# Mutating an antibody Fv against archaeal Rpo11

The target was the archaeal DNA-directed RNA polymerase subunit Rpo11.

Target sequence: MKINILERSDKEIYVEMDITDMTLLHPLVEVLIRDKTVDVAEYKIGHPELDKPVLHVKTKSGKPETAIKRASKNIIETFTDLKAGFEKEF

Starting Fv, numbered sequentially along each chain: VH: EVQLVESGGGLVQPGGSLRLSCAASGFTSTSGTTHWVRQSPGKGLEWVARILPVFDNTRYADSVKGRFTISADTSKNTAYLQMNSLRAEDTAIYYCSRDAFEVGSELAYWGQGTLVTVSS VL: DIQMTQSPILLSASVGDRVTITCRASQDIDSDLAWYQQRTNGSPRLLIYSADTLLSGVPSRFSGSRSGTDFTLTISSLQPEDIADYYCQQSYIGPSTFGAGTKVEIK

All structures and binding outcomes described here were predicted by computation, and none was measured.

## Round 1

Heavy Arg50 to Pro, Phe101 to Leu and Glu102 to Asp made predicted binding far weaker. Heavy Arg50 had formed a salt bridge with target Glu7, and heavy Phe101 had covered a patch including target Lys2, Asn4, Glu16 and Lys52. The variant could not be placed reliably on the target, so the lost charge and lost ring were only suspects. The starting design remained the running best.

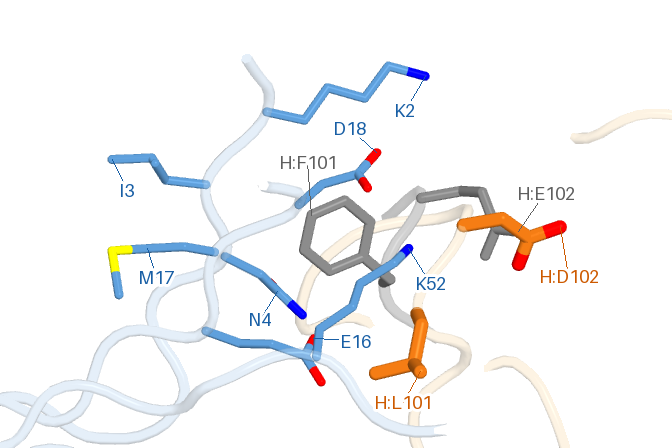
Heavy Phe101 to Leu and Glu102 to Asp near target Lys2, Asn4 and Glu16, with old side chains gray, new ones orange and target residues blue. Throughout, dashed lines are the polar contacts of just the one model drawn; the description keeps to bonds found in a majority of the models.

## Round 2

With heavy Arg50 to Pro, heavy Leu52 to Tyr and light Tyr92 to Asp, predicted affinity fell steeply. Heavy Leu52 had rested against target Leu6 and Tyr14, and light Tyr92 against target Arg8. Again no dependable complex emerged, and nothing was kept. Proline, common to both rounds, may have distorted the backbone, but it was never tested alone.

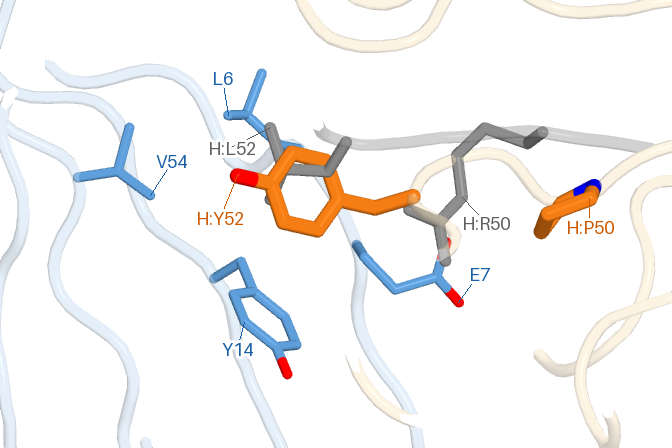
Heavy Leu52 to Tyr and Arg50 to Pro, overlaid on the earlier pose beside target Leu6, Glu7 and Tyr14.

## Round 3

Heavy Gly104 to Gln raised predicted affinity and gave a new running best. The glycine backbone had hydrogen-bonded to target Asn4, whereas glutamine only grazed that area. Target Asn4 instead bonded to the heavy Phe101 backbone and switched from the backbone to the side chain of heavy Ser105. The benefit therefore probably came from a resettling of the loop.

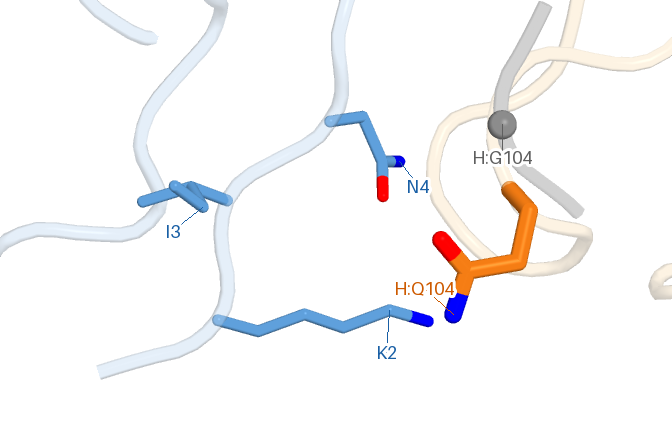
Heavy Gly104 to Gln beside target Lys2, Ile3 and Asn4.

## Round 4

Heavy Ser29 to Tyr, Gly32 to Phe and Gln104 to Ile left predicted affinity much lower and were discarded. Heavy Ser29 had hydrogen-bonded to target Asp51, while the other two made only glancing contact. Two new rings may have crowded the first heavy-chain loop, but the modelled complex was too uncertain to tell.

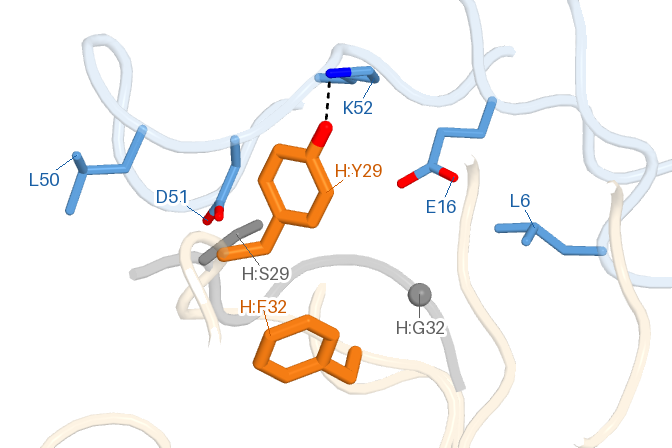
Heavy Ser29 to Tyr and Gly32 to Phe near target Leu6, Glu16 and Asp51.

## Round 5

After heavy Gly32 to Phe, heavy Ala108 to Tyr and light Ser31 to Asp, predicted binding was weaker. None of the new residues made lasting contact with the target. Hydrogen bonds from heavy Ser31 to target Glu16 and from heavy Ser105 to target Asn4 disappeared, suggesting an indirect cost. The running best stood.

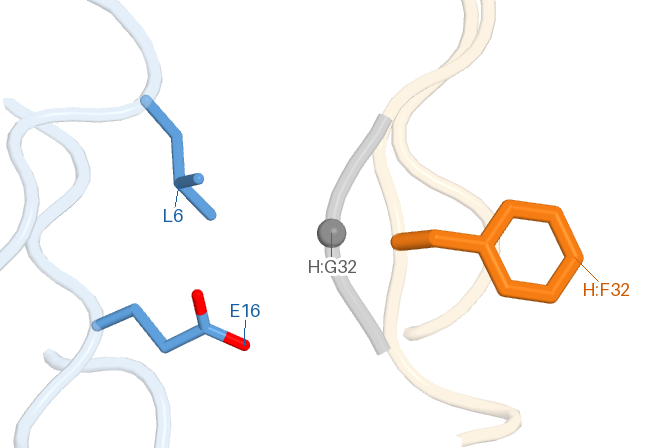
Heavy Gly32 to Phe with target Leu6 and Glu16.

## Round 6

With heavy Ser29 to Glu, heavy Asp99 to Gln and light Asp30 to Leu, predicted affinity rose, and all three were carried forward. Heavy Glu29 traded serine's hydrogen bond to target Asp51 for a salt bridge with target Lys52, despite lying near the like-charged target Glu16. Heavy Gln99, longer than aspartate and able to donate hydrogen bonds, bonded to the backbone of target Leu6. Light Leu30 merely brushed target Arg8. Either new polar contact could have helped.

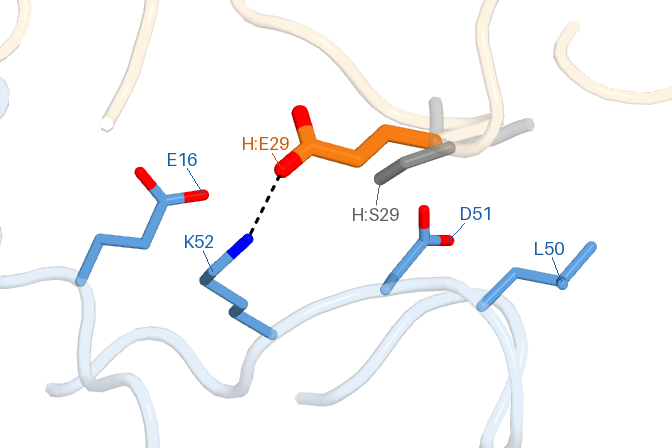
Heavy Ser29 to Glu among target Glu16, Asp51 and Lys52.

## Round 7

Heavy Phe55 to Leu, light Ile93 to Met and light Gly94 to Leu sharply lowered predicted affinity and were dropped. Heavy Leu55 kept most of the ring's neighbours but no longer reached target His56. Light Leu94 leaned on target Glu7, and the glycine's backbone hydrogen bond to target Arg8 vanished. These losses plausibly outweighed the new packing.

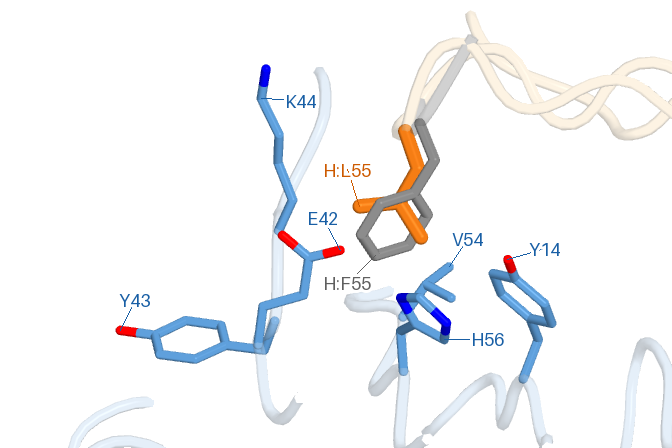
Heavy Phe55 to Leu facing target Tyr14, Lys44 and His56.

## Round 8

Light Ile93 to Gly left predicted affinity essentially unchanged, so the running best stayed. Isoleucine had only skimmed target Arg8 and Ser9. Light Gly93 formed a backbone hydrogen bond with target Arg8 as light Gly94 lost its own, apparently an even exchange. Heavy Gln104 also gained bonds to target Asn4 and Ile5, with no evident benefit.

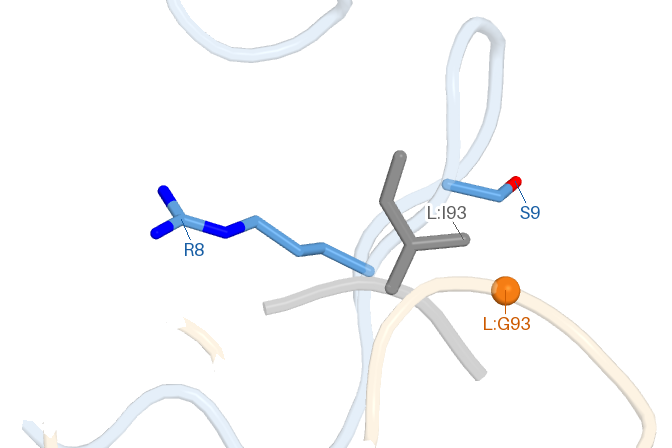
Light Ile93 to Gly next to target Arg8 and Ser9.

## Round 9

Heavy Glu102 to Gly, heavy Gln104 to Asn and light Ile93 to Gly strengthened predicted binding and entered the running best. Both heavy positions, previously in faint contact, now bonded through their backbones to target Asn4. Heavy Asn104 also lay against target Ile5 and bonded to its backbone, which gained a further bond from the heavy Ser105 backbone.

Because the light mutation had been neutral alone, the heavy pair probably mattered, though their effects were not separated. Smaller residues may have let the loop fit more closely along the target strand.

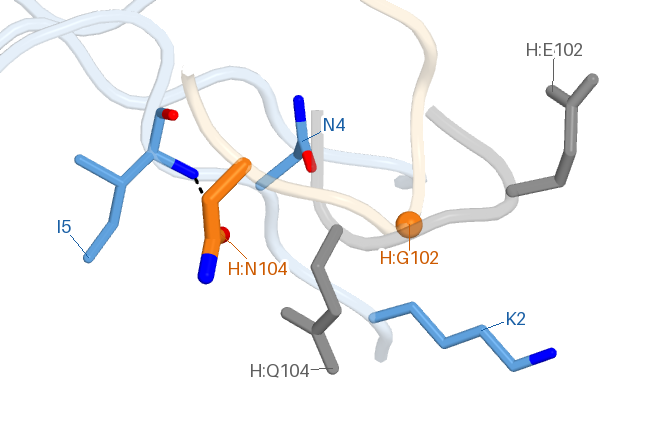
Heavy Gln104 to Asn and Glu102 to Gly along target Lys2, Asn4 and Ile5.

## Round 10

After heavy Arg50 to Ser, Gly102 to Tyr and Ser105 to Asp, predicted affinity was far lower. Each position lost a polar contact: respectively the salt bridge to target Glu7, the backbone bond to target Asn4 and the backbone pairing with target Ile5. Any of these could have contributed, and the set was rejected.

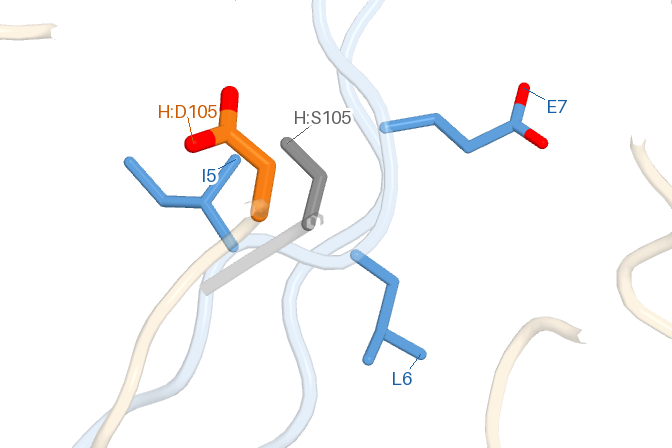
Heavy Ser105 to Asp near target Ile5, Leu6 and Glu7.

## Round 11

Heavy Leu52 to Ile and Asn57 to Lys gave higher predicted affinity, and both were retained. Heavy Ile52 kept leucine's contact with target Tyr14 and added target Leu6. Heavy Lys57 lay against target Tyr14, which asparagine had scarcely reached. Lysine formed no salt bridge, so closer packing by one or both residues was the likelier explanation.

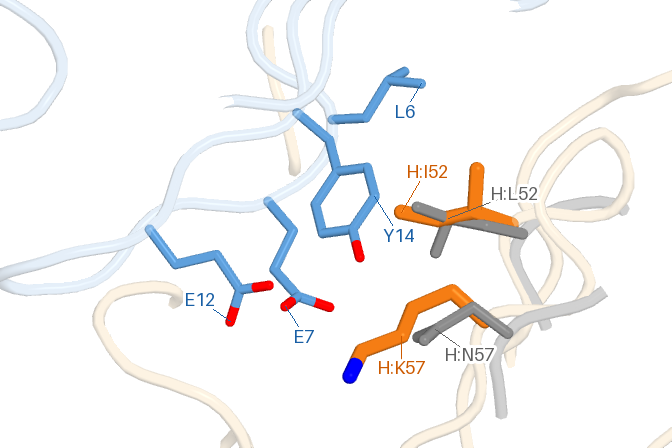
Heavy Leu52 to Ile and Asn57 to Lys around target Leu6 and Tyr14.

## Round 12

With heavy Asn104 to Tyr, heavy Ser105 to Lys and light Gly94 to Ser, predicted binding became much weaker. Both new heavy residues touched target Ile5, but neither kept the hydrogen bond to its backbone. A new bond from heavy Tyr104 to target Arg8 apparently could not compensate, and light Ser94, like the glycine, made no stable contact. The running best was unchanged.

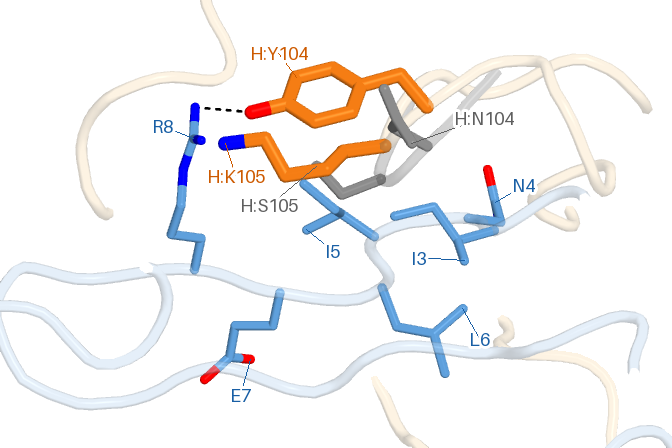
Heavy Asn104 to Tyr and Ser105 to Lys beside target Asn4, Ile5 and Arg8.

## Round 13

Heavy Phe101 to Ser, heavy Val103 to Leu and light Ser91 to Pro lowered predicted affinity and were not adopted. Heavy Ser101 hardly reached the broad patch the ring had covered, and heavy positions 102 to 104 lost their backbone bonds to target Asn4. Light Pro91 gave up a faint contact with target Arg8. The ring may have anchored the loop, although its removal was not isolated.

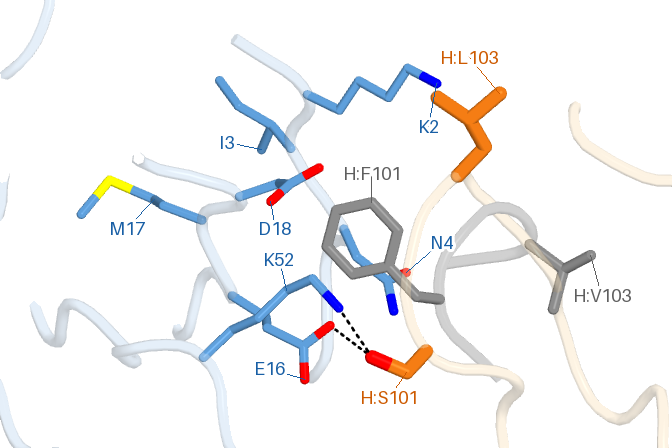
Heavy Phe101 to Ser and Val103 to Leu near target Asn4, Glu16 and Lys52.

## Round 14

Following heavy Ser31 to Tyr, heavy Thr33 to Ala and light Gly94 to Asn, predicted affinity fell. Heavy Tyr31 pressed against target Gly46 and Asp51 but lacked serine's side-chain bond to the latter. The other two new residues made only marginal contact, and light Gly93 lost its backbone bond to target Arg8. The missing bonds may explain the decline, and the mutations were set aside.

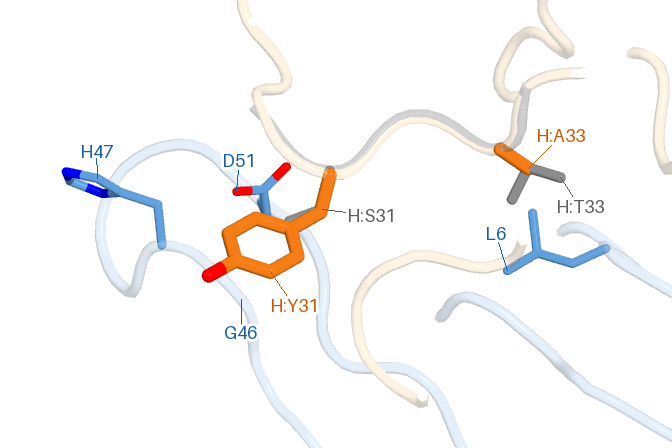
Heavy Ser31 to Tyr and Thr33 to Ala with target Leu6, Gly46 and Asp51.

## Round 15

Heavy Val54 to Leu, Phe55 to Leu and Ser105 to Tyr weakened predicted binding, leaving the running best in place. Heavy Leu54 and Tyr105 both added packing, but heavy Leu55 lost target Glu42, Tyr43 and His56. As in round 7, leucine seemed a poor substitute for the flat ring, though neither round changed it alone.

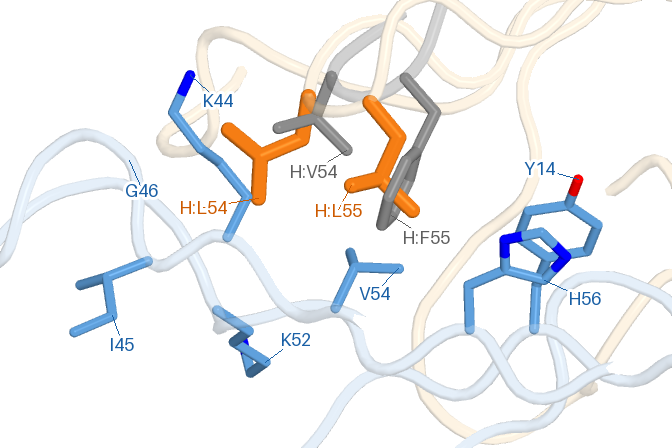
Heavy Phe55 to Leu and Val54 to Leu facing target Tyr14, Lys44 and His56.

## The overall best and what the target wants

The round 11 design was the overall best, with far higher predicted affinity than the start. It carried heavy Glu29, Ile52, Lys57, Gln99, Gly102 and Asn104, plus light Leu30 and Gly93.

Final sequence: VH: EVQLVESGGGLVQPGGSLRLSCAASGFTETSGTTHWVRQSPGKGLEWVARIIPVFDKTRYADSVKGRFTISADTSKNTAYLQMNSLRAEDTAIYYCSRQAFGVNSELAYWGQGTLVTVSS VL: DIQMTQSPILLSASVGDRVTITCRASQDILSDLAWYQQRTNGSPRLLIYSADTLLSGVPSRFSGSRSGTDFTLTISSLQPEDIADYYCQQSYGGPSTFGAGTKVEIK

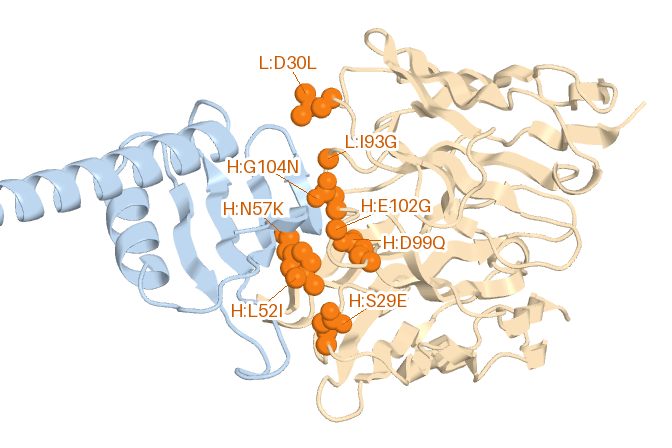
The final complex, with the target pale blue, the binder pale orange and side chains that differ from the start as orange spheres.

The predictions favor a binder that hydrogen-bonds along the target strand from Asn4 to Arg8, largely through backbone atoms. Compact residues at heavy 102, 104 and 105 suited this, alongside an amide at heavy 99. They also favor aromatic rings at heavy 55 and 101, with a branched hydrophobic residue at heavy 52 and a long side chain at heavy 57 against target Tyr14.

Complementary charges surrounded this packing: heavy Arg50 and Arg59 met target Glu7, heavy Glu29 met target Lys52, and light Asp32 met target Arg8. Small hydroxyl side chains at heavy 30 and 31 held target Asp51.

The predictions disfavor shrinking either phenylalanine, replacing heavy Arg50 with proline or serine, putting a ring at heavy 32, or adding bulk at the expense of backbone hydrogen bonds. Each of these warnings rests on combined mutations, so the cost of any single one remains an inference.